# A minibinder against a bacterial cupin domain

The starting design was a 70-residue helical minibinder that laid its third helix and C-terminal tail against a bacterial cupin type-2 domain-containing protein. All structures and binding outcomes here were predicted by computer, not measured in an experiment.

Target sequence: MSTDDKAALPRRVITGISDGRSVFVSDGPAPNAHLHASIPGFMTSVCWATQPRPELPVDGLEPALPGIRITPSVGETRLMVVRFPPDSVMADPSFDPAAADAEQRMHLPGLAELFERENPGMHTTDSIDYDIVLDGEIWLELDDGAEVHLKQGDVAIQCGTRHAWRNKGTSPATMAFVLIGAARS

Starting binder: MFKSKEEAIAFMRALAAEAKELAETGDDPEKYAGLYRYVQKLLANSDNYTFDELEDALFILLRFFYGFMI

Co-folded model of the target and the binder:
């Protein structure tokens, strides 16, 4: 991974305790952070994950290794940063959906399984999600063409509903997602 | 799920016709032009697919048609 590629990934800073004093224990991209080749400009990073009953002090183990499942079980959390290129990238004649599917199965496990279990096109997770636009703009689509345009600083709360993200603009959008695994009744 | 490969092909032909129309008159012409192109590529190669393979390829294509699913 080149220096320029590392600069394109979100910086993650982790704190800890050493001899009773607060310290920085890590500073750099999360080990699973990935620049997707099949969808130029698409970047995904799981920055952290917690167990259903998180404890302090943390155990010192890296929770977000490559291969981490994107979808949290009940009570687990995932913190993600995602950069979305404009939708037009997928309209380019060179775009290969089969290659994109293979890449996402490798780097975003859990996500592809949901598509196979549900109707194609839109997607539901068993989670409550706090979604924040960090940079740029993005559109959140729900059923029946319902849509909202979100800009930097806006917050969406996903209460386990079918949805899709669309970047109808001409520039990348960067989002933070906190997924909180939830029981569905 | 389709009941047969022939049913999937018929669906794909109807989908291509609708996508072509929406590419000319709709709000998101680039999206529908892309959908049209990929469905036509799949139709053109449909003889090389089993029924299950064709269904899988169509679902993968439709997955990306609706944007990003995070």
């Amino acid at each position: 991974m080149s220096t320029d590629d590392k600069a394109a990934l979100p910086r993650r800073v982790i704190t800890g305790i050493s001899d009773g004093r607060s310290v920085f224990v890590s500073d750099g991209p999360a080990p699973n952070a990935h620049l997707h080749a099949s969808i130029p400009g698409f970047m995904t990073s799981v920055c952290w994950a917690t167990q259903p009953r998180p404890e302090l002090p943390v155990d010192g183990l890296e929770p977000a290794l490559p291969g981490i499942r994107i979808t949290p079980s009940v009570g687990e959390t995932r913190l993600m940063v995602v950069r979305f290129p404009p939708d037009s990238v997928m309209a380019d004649p060179s775009f290969d959906p089969a290659a994109a599917d293979a890449e996402q199965r490798m780097h975003l496990p859990g996500l592809a399984e949901l598509f196979e279990r549900e109707n194609p096109g839109m997607h539901t997770t068993d989670s409550i999600d706090y979604d924040i636009v960090l940079d740029g703009e993005i559109w959140l689509e729900l059923d029946d063409g319902a849509e909202v345009h979100l800009k930097q600083g806006d917050v969406a709360i996903q209460c386990g509903t079918r949805h899709a993200w669309r970047n109808k603009g001409t520039s990348p959008a960067t989002m933070a997602f906190v997924l909180i695994g939830a029981a569905r009744s | 799920m389709f009941k047969s490969k022939e049913e999937a092909i018929a669906f794909m032909r109807a989908l291509a016709a609708e996508a072509k129309e929406l590419a000319e008159t709709g709000d998101d012409p680039e999206k529908y032009a892309g959908l049209y192109r990929y469905v036509q590529k799949l139709l053109a190669n449909s003889d090389n697919y089993t029924f299950d393979e064709l269904e899988d390829a169509l679902f993968i294509l439709l997955r990306f048609f609706y944007g990003f699913m995070i």

The binder's helix 3 lay between the target helix bearing Asp101 and the target loop around Pro120. Its tail, Phe68 to Ile70, reached the target's strands, while helix 2 and the loop before it met target Ala91, Phe95 and Arg166. Each round mutated the current lead, the best design up to that point.

## The helices and the tail

Round 1 tested R63H+I70F. Binder Arg63 had formed a salt bridge with target Asp101, hydrogen-bonded to Gln104 and rested on Phe115, while binder Ile70 nestled against target Val82, Phe84 and Phe177. The interface was predicted to become weaker. No reliable bound arrangement emerged, so neither lost polar contacts nor crowding at the tail could be singled out.

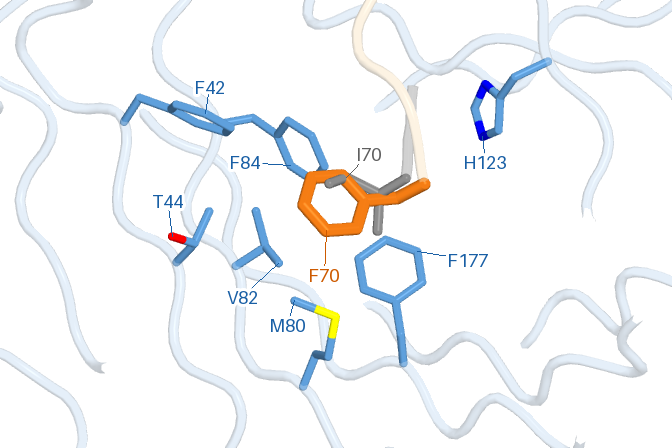
I70F near target Val82, Phe84 and Phe177, with the old side chain gray, the new one orange and target residues blue. Only one of the repeated predictions is pictured each time, with dashes for its possible hydrogen bonds; some don't hold up in repeat predictions, and the text doesn't count them.

Round 2 introduced Y38L+G67M. Binder Tyr38 had leaned on target Phe95 and hydrogen-bonded to its backbone and that of Asp92; binder Gly67 only grazed target Trp165 and Arg166. The pair was expected to leave affinity about intact and was not kept. Leucine met target Phe95 and Pro97, perhaps offsetting the lost hydrogen bonds, while methionine made only glancing contact.

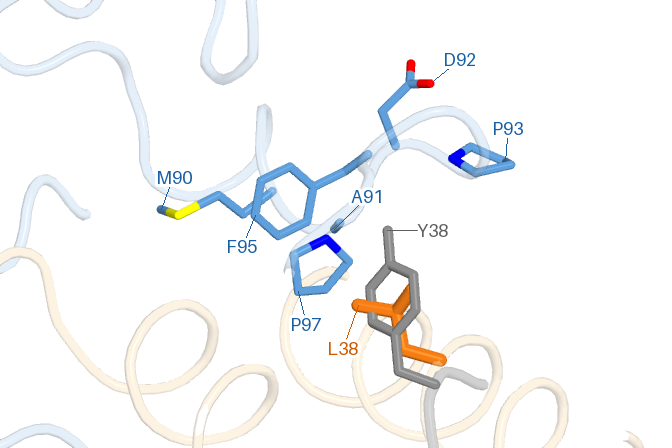
Y38L beside target Asp92, Phe95 and Pro97.

Round 3 combined F64W+Y66S. Binder Phe64 had sat among target Ile39, Met90, Phe95, Pro97, Ala100, Asp101 and Gln104, and binder Tyr66 lay against target Gly121. In the model, these mutations disfavored binding. The variant could not be placed with confidence; tryptophan may have been too bulky for the pocket, or serine too small to cover the loop.

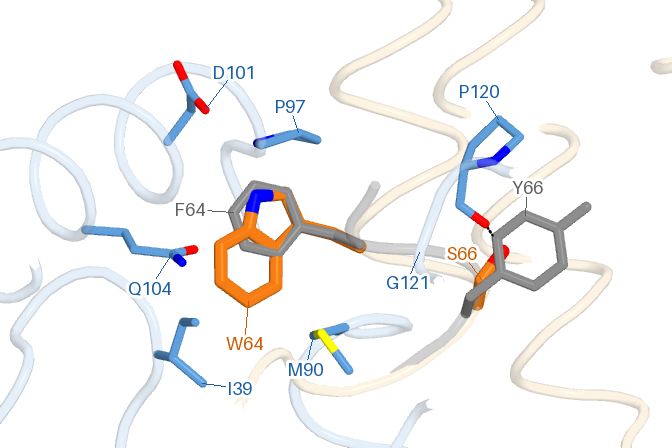
F64W+Y66S with target Ile39, Met90, Pro120 and Gly121.

Round 4 made L61I, at a helix 3 leucine that just brushed target Pro97. Grafting it onto the current lead left the predicted grip essentially unchanged, and it was set aside. Isoleucine, the same size, engaged the proline no further, and a new hydrogen bond from binder Tyr38 to the target's Met90 backbone brought no evident gain.

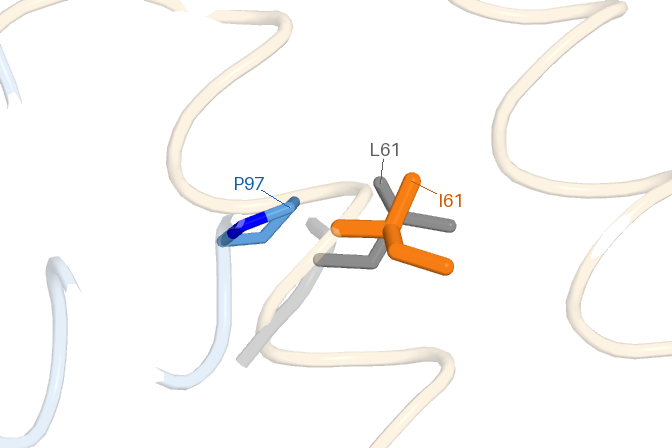
L61I next to target Pro97.

Round 5 tried R63S alone, removing the arginine that reached target Asp101, Gln104 and Phe115. The computed verdict was detrimental. With no dependable structure to inspect, one could only infer that serine was too small to replace those contacts.

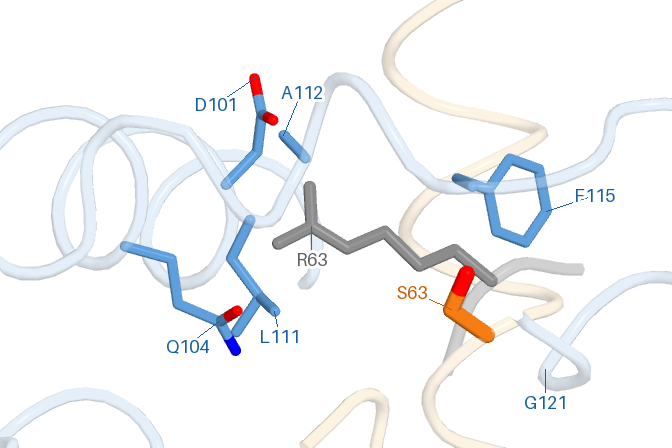
R63S among target Asp101, Gln104 and Phe115.

Round 6 paired K31W+F68R. Binder Lys31 had lain against the like-charged target Arg166. Binder Phe68 had fitted among target Phe42, Phe84, Pro85 and Met90, pairing its backbone with Trp165. The variant's modelled grip loosened, and its position was uncertain. A charge in that nonpolar pocket was a plausible cause, although the tryptophan may have contributed.

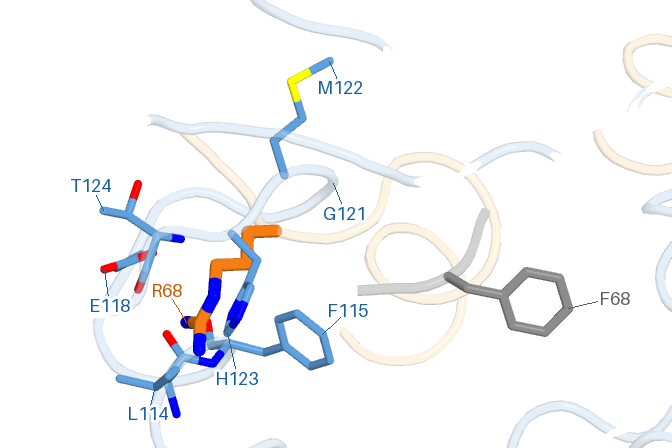
F68R, overlaid on the earlier design's pose, with target Phe115, Glu118 and His123.

Round 7 made M69F in the tail, where methionine had touched target Phe115 and His123. The predicted interface became neither stronger nor weaker, so methionine stayed. The ring kept both partners and added target His163, suggesting room for a larger nonpolar group but little reward for it.

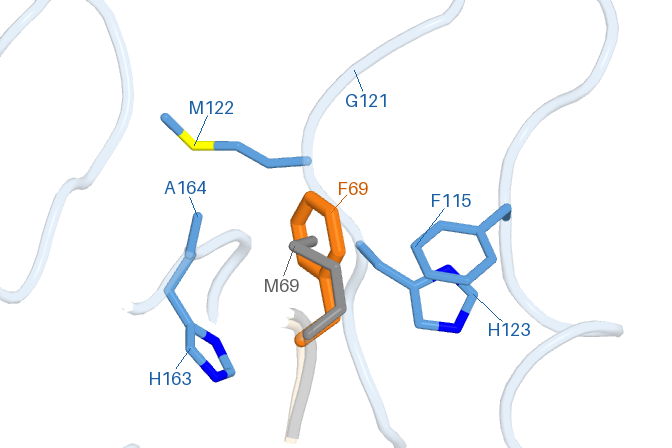
M69F beside target Phe115, His123 and His163.

Round 8 tested F64L+I70E, altering the binder ring enclosed by target Ile39, Met90 and Phe95 and the isoleucine resting on target Val82, Phe84 and Phe177. The pair was expected to lower affinity sharply. No trustworthy complex resulted. Leucine may have underfilled one pocket while glutamate brought an unpaired charge to the other, but their effects were not separated.

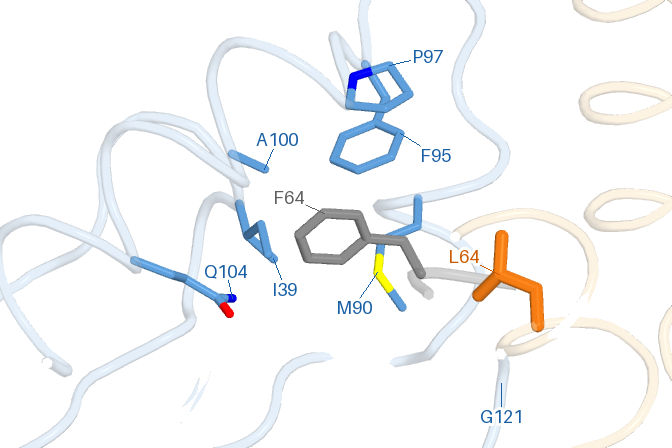
F64L, overlaid on the earlier design's pose, with target Ile39, Met90 and Phe95.

## Around target Arg166 and Phe115

Round 9 applied K31R to the still unaltered starting design, at the lysine lying against target Arg166. The mutation favored binding in the prediction, and the variant became the current lead. Binder Arg31 kept the same contact and the same nearby like charge, so the contacts did not explain the gain. Stacking of the two flat guanidinium groups was one possibility.

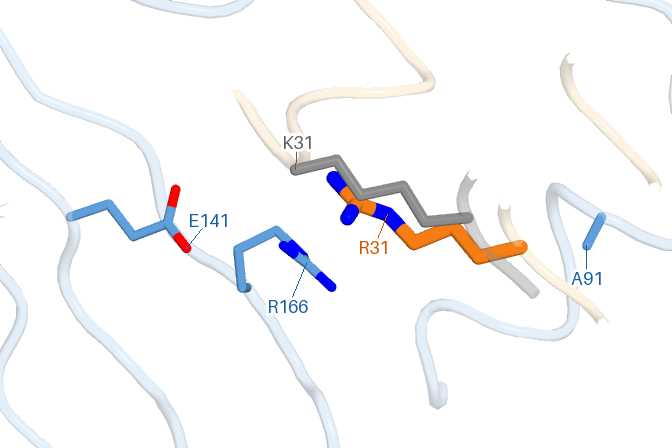
K31R with target Ala91, Glu141 and Arg166.

Round 10 introduced D28E+R63N. Binder Asp28 had formed a salt bridge with target Arg166. In this lead, binder Arg63 bonded to target Asp101 and Gln104, touched Ala112, Phe115 and Gly121, and lay near the positive Arg105. Adding the pair improved the predicted grip, and both mutations were carried forward.

Binder Glu28 preserved its salt bridge, Asn63 retained only the contact with target Phe115, and binder Phe64 lost touch with target Gln104. The bridge to target Asp101 was thus dispensable here. Asparagine may have eased repulsion while filling more space than serine, though the gain could equally have come from the longer glutamate.

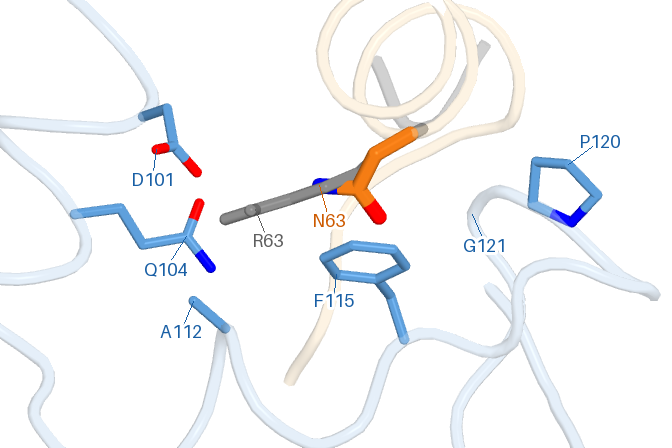
R63N among target Asp101, Gln104, Phe115 and Gly121.

Round 11 combined E30G+M69S. Binder Glu30 had scarcely reached target Ala91, whereas binder Met69 now lay on target Leu114 and His123. The variant was computed to be a poorer binder. Serine touched target Phe115 and His123 and hydrogen-bonded to the Gly121 backbone, and binder Phe64 regained target Gln104. Lost nonpolar bulk may have outweighed these contacts, or glycine, still hardly touching the target, may have destabilized helix 2.

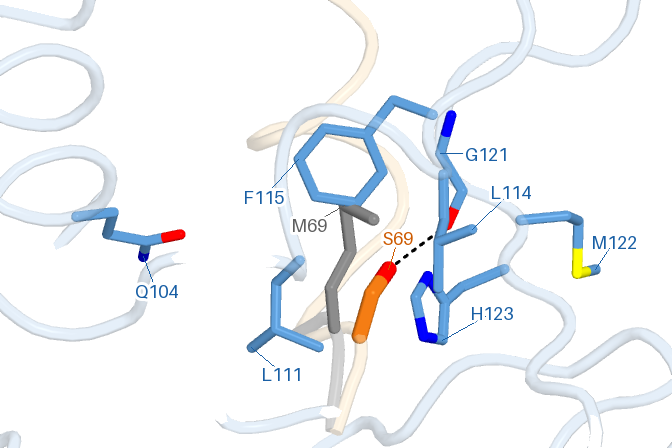
M69S near target Leu114, Phe115, Gly121 and His123.

## The target loop from Arg117 to Gly121

Round 12 made D56L, replacing a helix 3 aspartate that formed a salt bridge with target Arg117. The predicted grip loosened. Leucine found no lasting partner, and although binder Phe64 again met target Gln104, the missing charge pair probably mattered more.

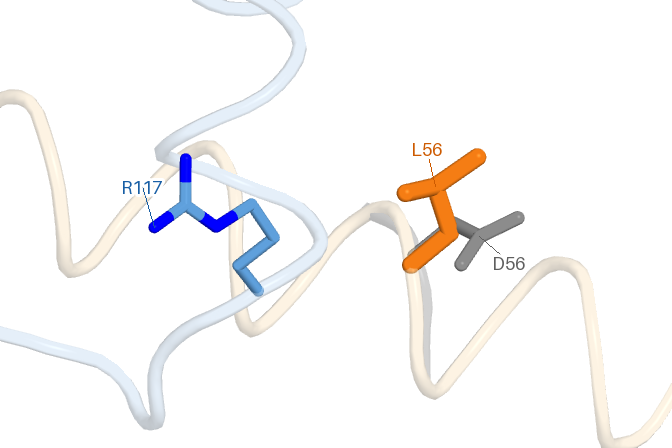
D56L beside target Arg117.

Round 13 tried L62M at a binder leucine resting on target Pro120. Under this mutation, the modelled interface became weaker. Methionine touched the same proline, so the contacts offered no explanation; its more flexible chain may have been costlier to hold still.

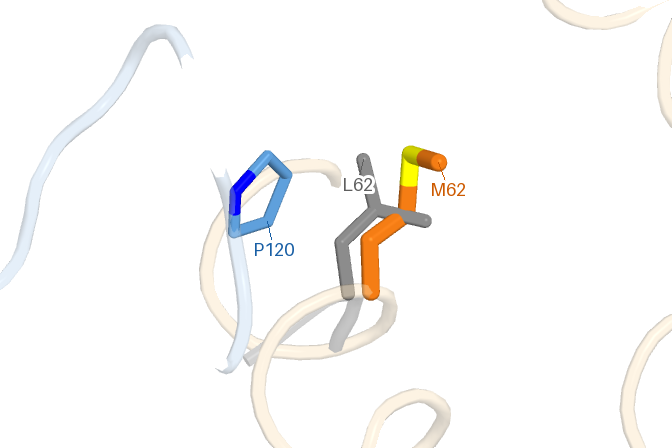
L62M beside target Pro120.

Round 14 paired E55R+N63T. Binder Glu55 had been at the fringe of target Arg117, and binder Asn63 lay on target Phe115. The mutations were expected to reduce affinity greatly, and no clear binding mode remained. The new arginine may have repelled target Arg117, and β-branched threonine tends to suit helices poorly, but neither was tested alone.

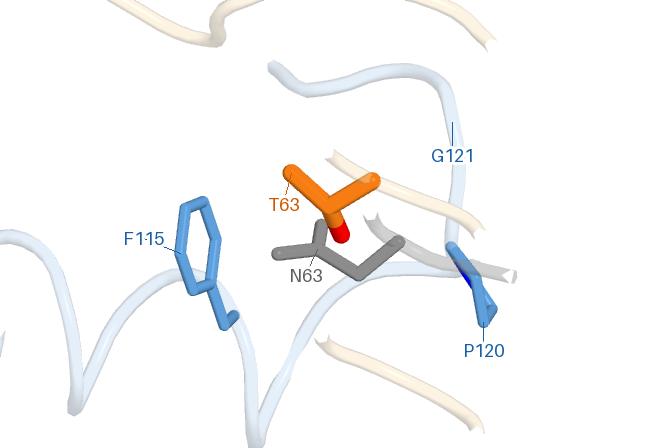
N63T with target Phe115, Pro120 and Gly121.

## The target surface from Met90 to Pro97

Round 15 introduced E30I+L61Y at two binder positions that had only skimmed target Ala91 and Pro97, respectively. The pair was predicted to favor binding and joined the current lead. Binder Tyr61 lay against target Phe95 and Pro97 and hydrogen-bonded to the Met90 backbone, while binder Phe64 recovered target Gln104. Binder Ile30 merely grazed target Ser88 and Ala91, although this round could not divide the credit.

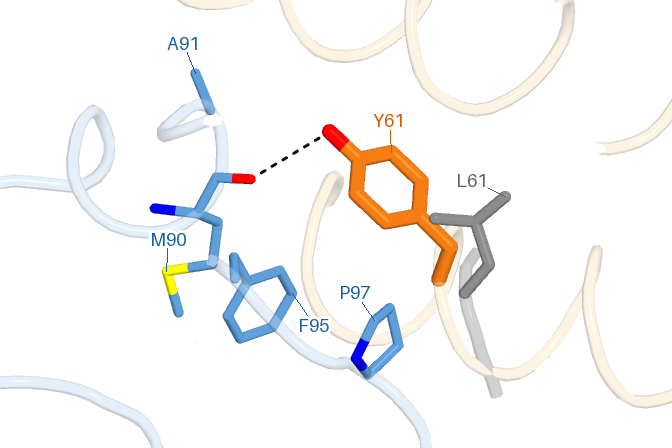
L61Y among target Met90, Phe95 and Pro97.

Round 16 made Y61M, exchanging the tyrosine that linked target Met90, Phe95 and Pro97. Grafting it onto the current lead loosened the computed grip, so tyrosine stayed. Methionine still touched target Phe95 and Pro97 but lacked the hydrogen bond, suggesting that the hydroxyl, held out on a rigid ring, was useful.

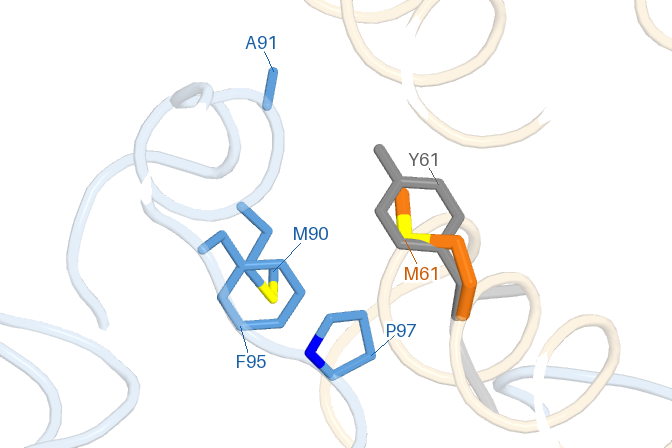
Y61M among target Met90, Phe95 and Pro97.

## The whole interface

The highest-ranked variant carried D28E+E30I+K31R+L61Y+R63N. It was predicted to bind far better than the starting design, with a confidently modelled interface.

Final binder: MFKSKEEAIAFMRALAAEAKELAETGDEPIRYAGLYRYVQKLLANSDNYTFDELEDALFIYLNFFYGFMI

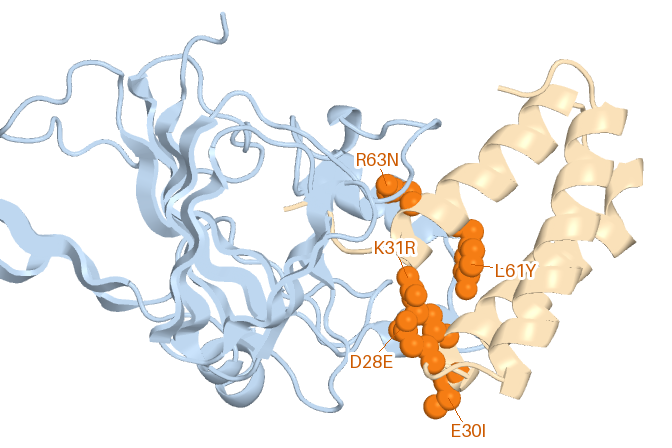
The final complex, with the target pale blue, the binder pale orange and side chains that differ from the start as orange spheres.

The predictions favored a nonpolar center: binder Phe64 among target Ile39, Met90 and Phe95, and binder Phe68 and Ile70 around target Phe84, with the tail's backbone bonded to target His163 and Trp165. Every variant altering these residues fared worse, although each carried two mutations. Binder position 69 accepted methionine or phenylalanine, position 62 preferred leucine to methionine, and position 61 did best with a tyrosine that both packed and hydrogen-bonded.

At the rim, the predictions favored acidic binder residues at 55 and 56 facing target Arg117, and binder Glu28 and Arg31 beside target Arg166. Asparagine served at binder position 63, touching target Phe115 and, in the final model, hydrogen-bonding to the Gly121 backbone. The computed outcomes argued against serine at 63 and loss of the acid at 56. Less directly, through paired mutations, they argued against resizing Phe64, facing target Arg117 with a positive charge, or placing charged side chains in the tail's nonpolar pockets.